Q: The target is the protein with UniProt accession Q553D3.

Target sequence: NRFKSVNELYSTELSYLNSLLILRDFYFIPMEVEARVTKLFKSEEINKVFSNLKSILQISTEITHLLEERLSVSPVKIGDIFVKFAPIFKIYVEYVNNFDKVAPQLKAMTENPQSKKFFSEQRNKSRVATDINSLLIMPVQRCPRYELLLREILKHTQEDHVEFKNIKSAYESIKDINKYINDR

Starting binder: GSMKLVETTVDGIRVEVTEDGNLLFIVITVEGLTPEEAKEIAERLKELAEELAKKLGLEVLIMVEIENGRVRIFVMVEGDSPEKLREFAERVIEEARKLAEKLGK

The two are predicted to dock like this:
Amino acid sequence: NRFKSVNELYSTELSYLNSLLILRDFYFIPMEVEARVTKLFKSEEINKVFSNLKSILQISTEITHLLEERLSVSPVKIGDIFVKFAPIFKIYVEYVNNFDKVAPQLKAMTENPQSKKFFSEQRNKSRVATDINSLLIMPVQRCPRYELLLREILKHTQEDHVEFKNIKSAYESIKDINKYINDR
Amino acid sequence: GSMKLVETTVDGIRVEVTEDGNLLFIVITVEGLTPEEAKEIAERLKELAEELAKKLGLEVLIMVEIENGRVRIFVMVEGDSPEKLREFAERVIEEARKLAEKLGK
């Protein structure tokens, strides 16, 4: 039903946000500290690995907050959120276009034993079995997932429902963004 | 820019700024408000941000949520001029502080 499909959008957004926070708190920020304090990393290397992660994290944080508030109110209305955010998902293009460079960059960095030790220690501190490469691909996968999630919500939204117009618009806009990303 | 650039606390006001390329994110959280105060701050800051973005030639997205005496204002602004982005942020933050000060914060 519609409520179940909207809840799936929320629960997967929360899981996605948690993964982005792990990237920030256990990798990005500590790597910036090491770049400044020990010179273990160069800023250029960090930027190649993470691209515009900060923007993606901020957007997911805001979407999560909005979804939490909207799910507490009946009727549940979330289409406007994605209508407003769909145009700015174009920032995922930068992340996706950079992604082919990430694995080689990480491999080059881990040839240094001190860097390899750093990544191992941070993974242990995060208490997540998933390695950094598996976390870094998640933004690449998120926009396609939004399209599928919105399609399911639209499927369960009657044409006379107050949300129909906004859900349809959100779905079409995300579909266009995914096509744009794929054509690059 | 890879950090929270500004966090200011004045009796329940928190301001976080994040820069990333030609994007700037400003999150303003104000607590301890009556429903009328929350509505006023939200409307005033939204109007200012929209007017200022237009004046500076910037694109802006604003989302406002009000819950239990708390206002959360999310502002994303995009532009090619770091100077105009900085001016936008400074003026929005200053207005937020002024509004909270008038409310006894």
């Amino acid at each position: 039903n519609r409520f179940k499909s909207v809840n799936e959008l929320y629960s997967t957004e929360l899981s996605y946000l948690n993964s982005l926070l792990i990237l920030r708190d256990f990798y990005f920020i500590p790597m910036e500290v090491e770049a400044r304090v020990t010179k273990l990393f160069k800023s250029e290397e960090i930027n190649k690995v993470f691209s515009n992660l900060k923007s993606i994290l901020q957007i997911s944080t805001e979407i999560t907050h909005l979804l939490e508030e909207r799910l507490s109110v009946s009727p549940v209305k979330i289409g406007d959120i994605f209508v407003k955010f769909a145009p700015i998902f174009k920032i995922y293009v930068e992340y996706v276009n950079n992604f082919d460079k990430v694995a080689p960059q990480l491999k080059a960095m881990t040839e240094n034993p001190q860097s390899k030790k750093f990544f191992s220690e941070q993974r242990n501190k995060s208490r997540v079995a998933t390695d950094i490469n598996s976390l870094l691909i998640m933004p690449v996968q998120r926009c396609p997932r939004y399209e599928l999630l919105l399609r399911e919500i639209l499927k369960h939204t009657q044409e006379d429902h107050v949300e129909f117009k906004n859900i349809k618009s959100a779905y079409e806009s995300i579909k266009d963004i995914n096509k744009y990303i794929n054509d690059r | 820019g890879s950090m929270k650039l500004v966090e200011t606390t004045v009796d329940g006001i928190r301001v976080e700024v994040t820069e990333d390329g030609n994007l700037l994110f400003i999150v303003i959280t104000v607590e301890g408000l009556t429903p009328e105060e929350a509505k006023e701050i939200a409307e005033r800051l939204k109007e200012l941000a929209e007017e200022l973005a237009k004046k500076l030639g910037l694109e802006v997205l604003i989302m406002v949520e009000i819950e239990n005496g708390r206002v959360r204002i999310f502002v994303m602004v995009e532009g090619d001029s770091p100077e105009k982005l900085r001016e936008f942020a400074e003026r929005v933050i200053e207005e937020a502080r002024k509004l909270a000060e008038k409310l006894g914060k």

A: All structures and binding changes discussed here are computed predictions, not lab measurements.

Q: Does binding survive the binder edit M63W intact?

A: No, it is predicted to weaken sharply. M63, on the binder's fourth strand, rests against target L66, K84 and F85. With tryptophan there is no reliable bound arrangement, perhaps because the bulky ring cannot fit that helical surface.

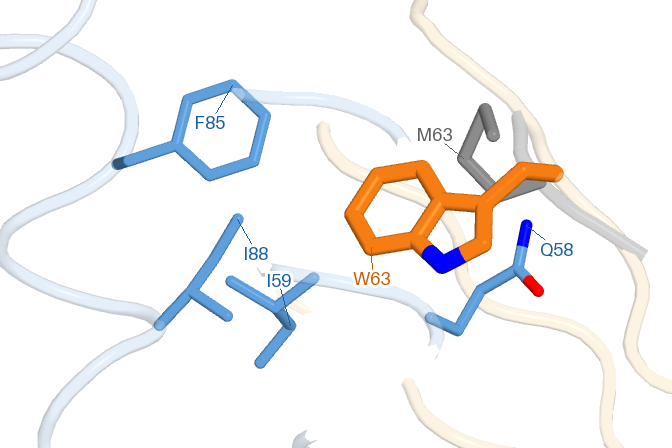
M63W near target Q58, I59, F85 and I88, with the old binder overlaid on the new pose, the old side chain gray, the new one orange and target residues blue. These views use one predicted model apiece and draw its polar contacts as dashes; the description keeps to bonds found in a majority of the models.

Q: How, does M63V change binding?

A: It leaves predicted binding about as is. Valine keeps target K84 and F85 but loses L66, while elsewhere contacts come and go. A small hydrophobic residue seems tolerable, but the starting design stays.

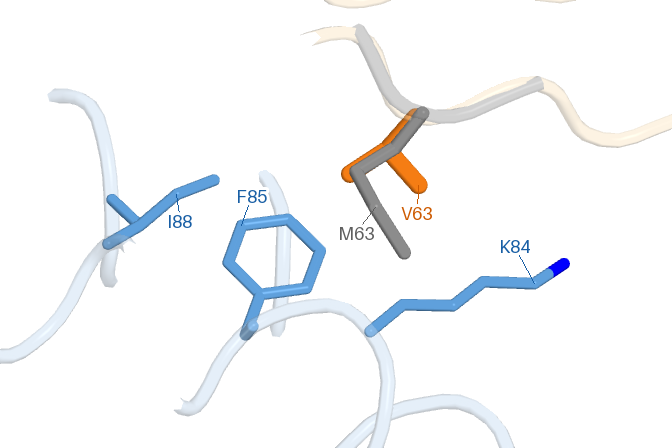
M63V near target K84, F85 and I88, with the old binder overlaid on the new pose.

Q: Should M63D be avoided?

A: As a lone edit, yes: predicted binding drops, and the binder's placement becomes uncertain. Aspartate probably makes a poor substitute for methionine against the nonpolar target residues L66 and F85.

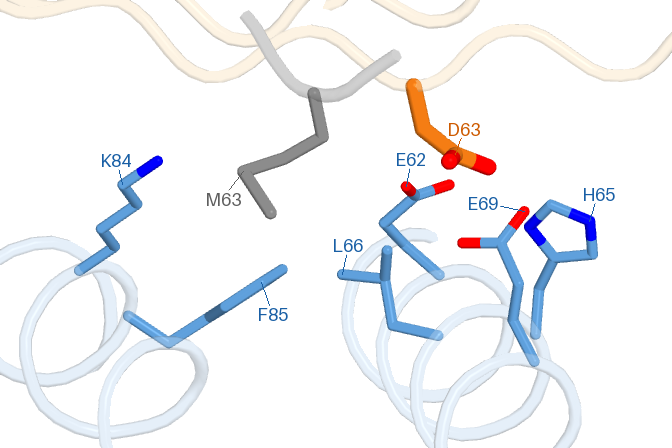
M63D near target E62, H65, L66, E69, K84 and F85.

Q: Can I order M63I without worrying about losing binding?

A: Yes, binding is expected to improve. Isoleucine keeps target K84 and F85 while giving up L66. Salt bridges also appear from binder E65 to target R70 and from binder R70 to target E69. Like valine, isoleucine suits a strand, and its extra carbon may fill the space better. This candidate becomes the best design so far.

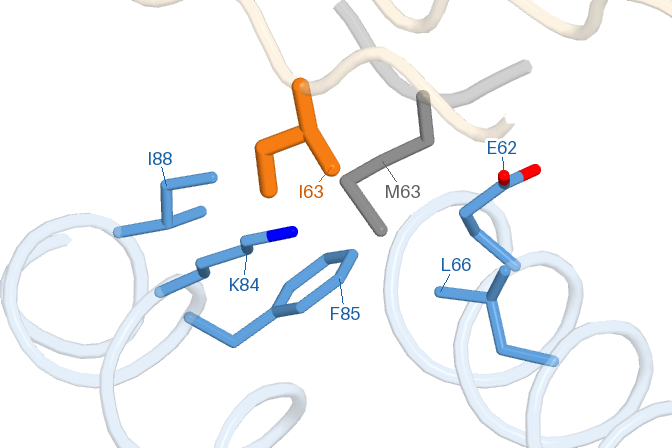
M63I near target E62, L66, K84, F85 and I88.

Q: Which binds more tightly, the F25H candidate or the best design so far?

A: The best design so far, by prediction. F25, on the binder's third strand, lies against target S55 and Q58, whereas the histidine candidate cannot be placed reliably. A smaller, more polar ring may cover that surface less well.

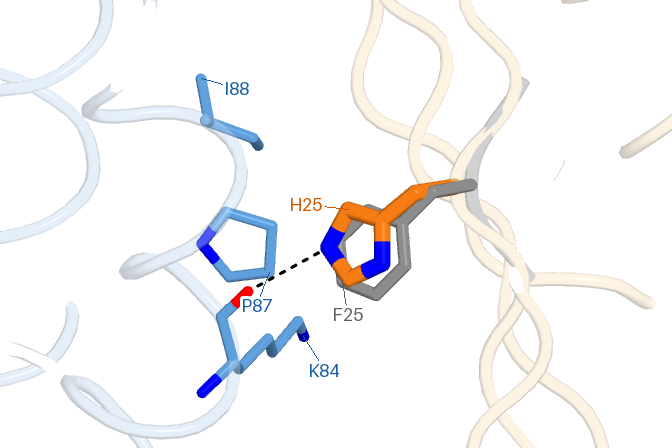
F25H near target K84, P87 and I88, with the old binder overlaid on the new pose.

Q: Does binding hold up under D20S?

A: Yes, it is predicted to stay about level. D20, on the binder's second strand, touches target N52 and hydrogen-bonds to S55. The binder shifts, and serine bonds to target E94 instead, while binder S2 reaches target S51 and N52. These gains may offset the losses, but the edit is not kept.

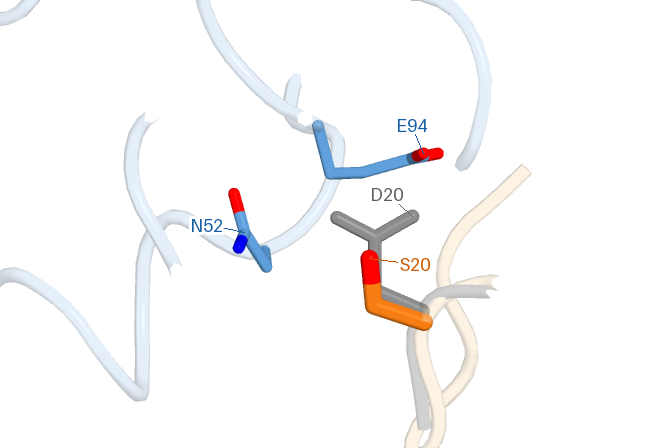
D20S with target N52 and E94, the old binder overlaid on the new pose.

Q: Briefly, what does E78T do to binding?

A: It erodes predicted binding severely, leaving no dependable pose. E78, on the binder's fifth strand, has no consistent target partner in the best design so far, so its contacts do not explain the loss.

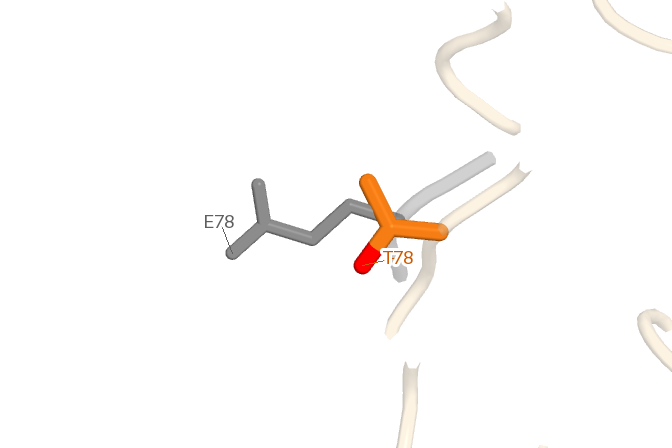
E78T, with no target residue close enough to be drawn.

Q: Should I steer clear of E78N?

A: Yes, modelled binding falls steeply, again without a trustworthy pose. Both replacements remove a negative charge, and binder E78 pairs with target K90 in the starting design, so electrostatic attraction may matter here. E78 stays.

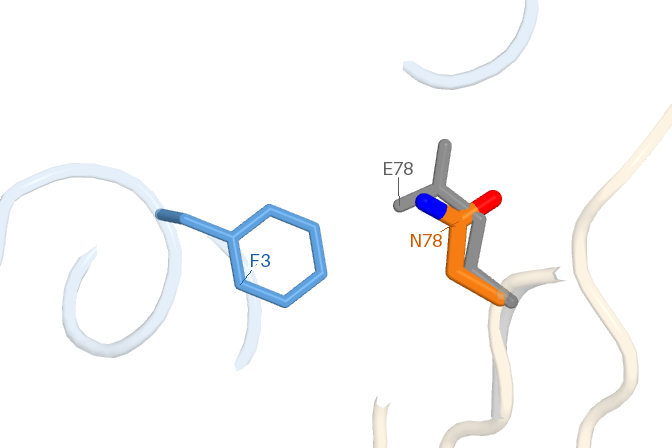
E78N near target F3, with the old binder overlaid on the new pose.

Q: Can I order L61Y and expect to keep binding?

A: Yes, predicted binding improves greatly. L61, on the binder's fourth strand, touches target P87 and I88. Tyrosine keeps both, leans against target K90 and hydrogen-bonds to it. Binder E59 and E78 also form salt bridges to that lysine, and binder M76 reaches target I91. A ring tipped with a hydroxyl seems well suited to a nonpolar patch with a charged edge. L61Y joins M63I in the best design so far.

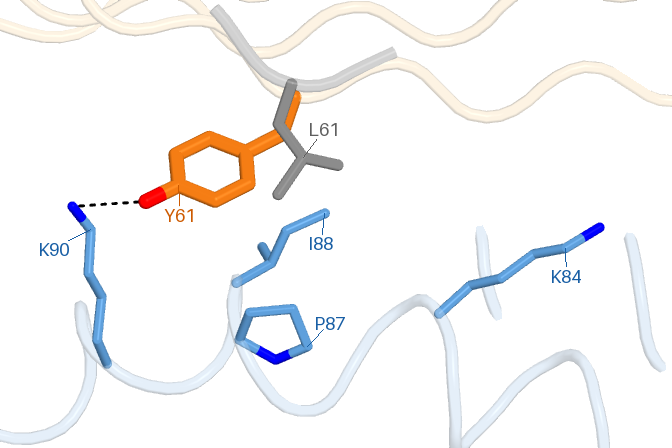
L61Y near target K84, P87, I88 and K90.

Q: Compare a candidate carrying E59Q, I63D and E67K with the best design so far: which binds more tightly?

A: Neither; the predictions look equivalent. Binder Q59 loses the salt bridge to target K90, and binder Y61 lets go of that lysine too. Binder D63 gives up target F85 and sits near the like-charged E62, but forms a salt bridge with K84. Binder K67 replaces a repulsion from target E69 with hydrogen bonds to its backbone and to target S72. Gains may balance losses, which could be why aspartate is tolerated in this setting. None of these edits is carried forward.

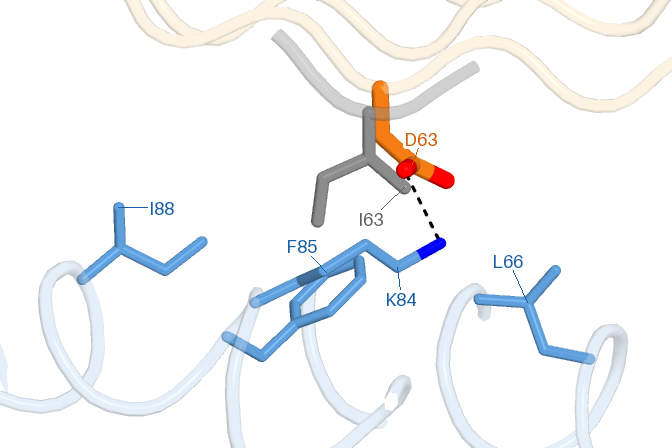
I63D near target L66, K84, F85 and I88.

Q: Does binding survive M3W, L23R and E67R together?

A: Yes, and it is predicted to improve. In a binder loop, M3 touches target R24, F28 and K54; tryptophan adds I29, L53 and L57. Binder L23 only grazes target S55 and I91, whereas arginine hydrogen-bonds to S55, rests on I91 and pairs with E94. Binder R67 removes the repulsion from target E69 and hydrogen-bonds to S72. Each edit looks chemically sensible, though none can be credited alone. All three enter the best design so far.

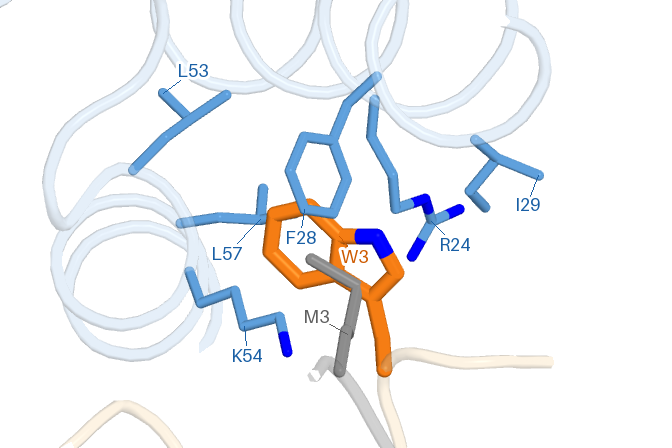
M3W near target R24, F28, I29, L53, K54 and L57.

Q: In short, how do Y61E and M76I together change binding?

A: They cut predicted binding drastically. Binder E61 keeps target P87 and forms a salt bridge with K90, but loses the ring's packing against I88 and K90. Binder I76 touches target I88 and I91, as methionine does. The pose shifts, breaking hydrogen bonds to target Q58 and the S55 backbone. The missing ring is a plausible cause, but the two edits cannot be separated, and neither is kept.

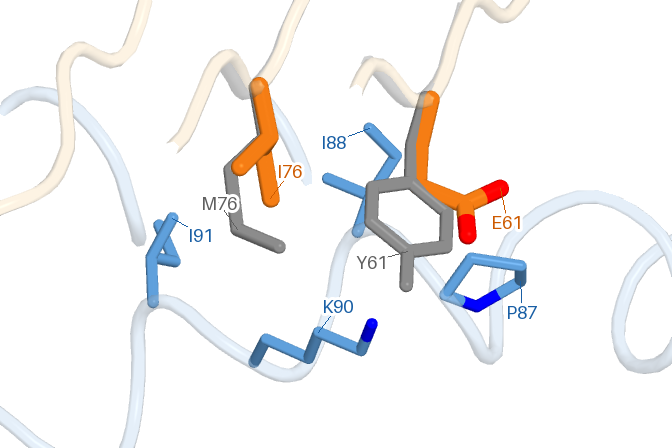
Y61E and M76I near target P87, I88, K90 and I91, with the old binder overlaid on the new pose.

Q: Should the pair W3L and R72T be avoided?

A: Yes, computed binding drops. Binder L3 trades tryptophan's broad coverage for a backbone hydrogen bond to target K54. Binder R72 lies against target H65 and forms a salt bridge with E62, while threonine scarcely reaches E62. Either shortened side chain could be responsible, and the best design so far stands.

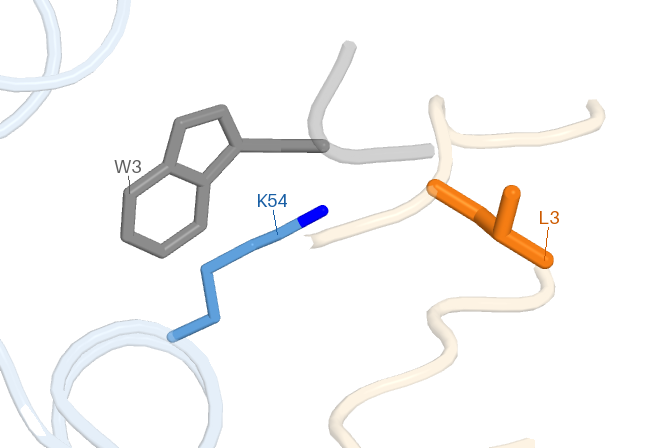
W3L near target K54, with the old binder overlaid on the new pose.

Q: Can I order R70Y, R72F and F74K together without risking binding?

A: No, predicted binding falls heavily, and no convincing complex emerges. Before these edits, binder R70 and R72 pair with target E69 and E62 respectively, and binder F74 sits against target E62 and F85. Removing both arginines and putting a charge in place of the ring probably mismatches this surface, though each edit's share is unknown.

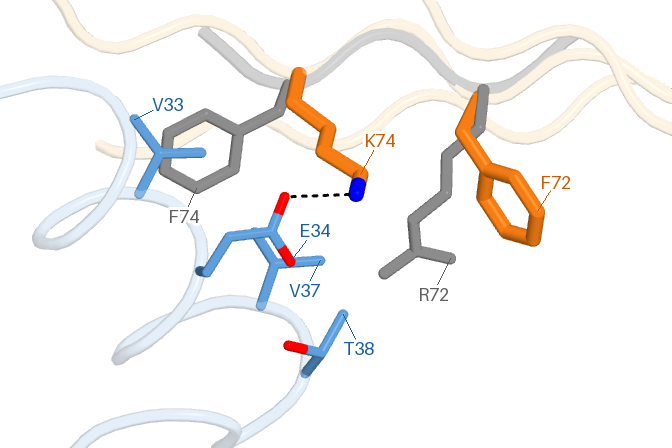
F74K and R72F near target V33, E34, V37 and T38, with the old binder overlaid on the new pose.

Q: Which design comes out best overall?

A: The one carrying M3W, L23R, L61Y, M63I and E67R. It is predicted to bind far better than the start, with a confidently modelled interface.

Its sequence: GSWKLVETTVDGIRVEVTEDGNRLFIVITVEGLTPEEAKEIAERLKELAEELAKKLGLEVYIIVEIRNGRVRIFVMVEGDSPEKLREFAERVIEEARKLAEKLGK

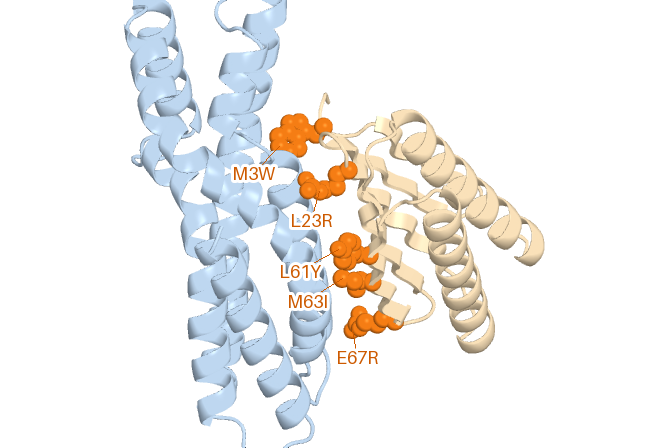
The whole final complex, with the target pale blue, the binder pale orange and side chains that differ from the start as orange spheres.

Q: What does this target want from a binder?

A: The predictions favor a hydrophobic center bordered by matching charges. The clearest gains come from binder Y61 against target P87, I88 and K90, and binder I63 against target K84 and F85. Single edits also support keeping binder F25 over target S55 and Q58, and the acidic binder E78 near target K90. Binder position 20 is more forgiving, accepting aspartate or serine.

With less certainty, because the edits come in groups, the predictions favor a large aromatic at binder position 3 for the patch around target F28, and binder F74 beside target F85. They also favor arginines at binder positions 23, 67, 70 and 72, facing the target's acidic E94, E69 and E62.

On the binder, they disfavor tryptophan or an uncompensated aspartate at 63, histidine at 25, and threonine or asparagine at 78, along with combinations that strip away the interface's aromatic rings and arginines.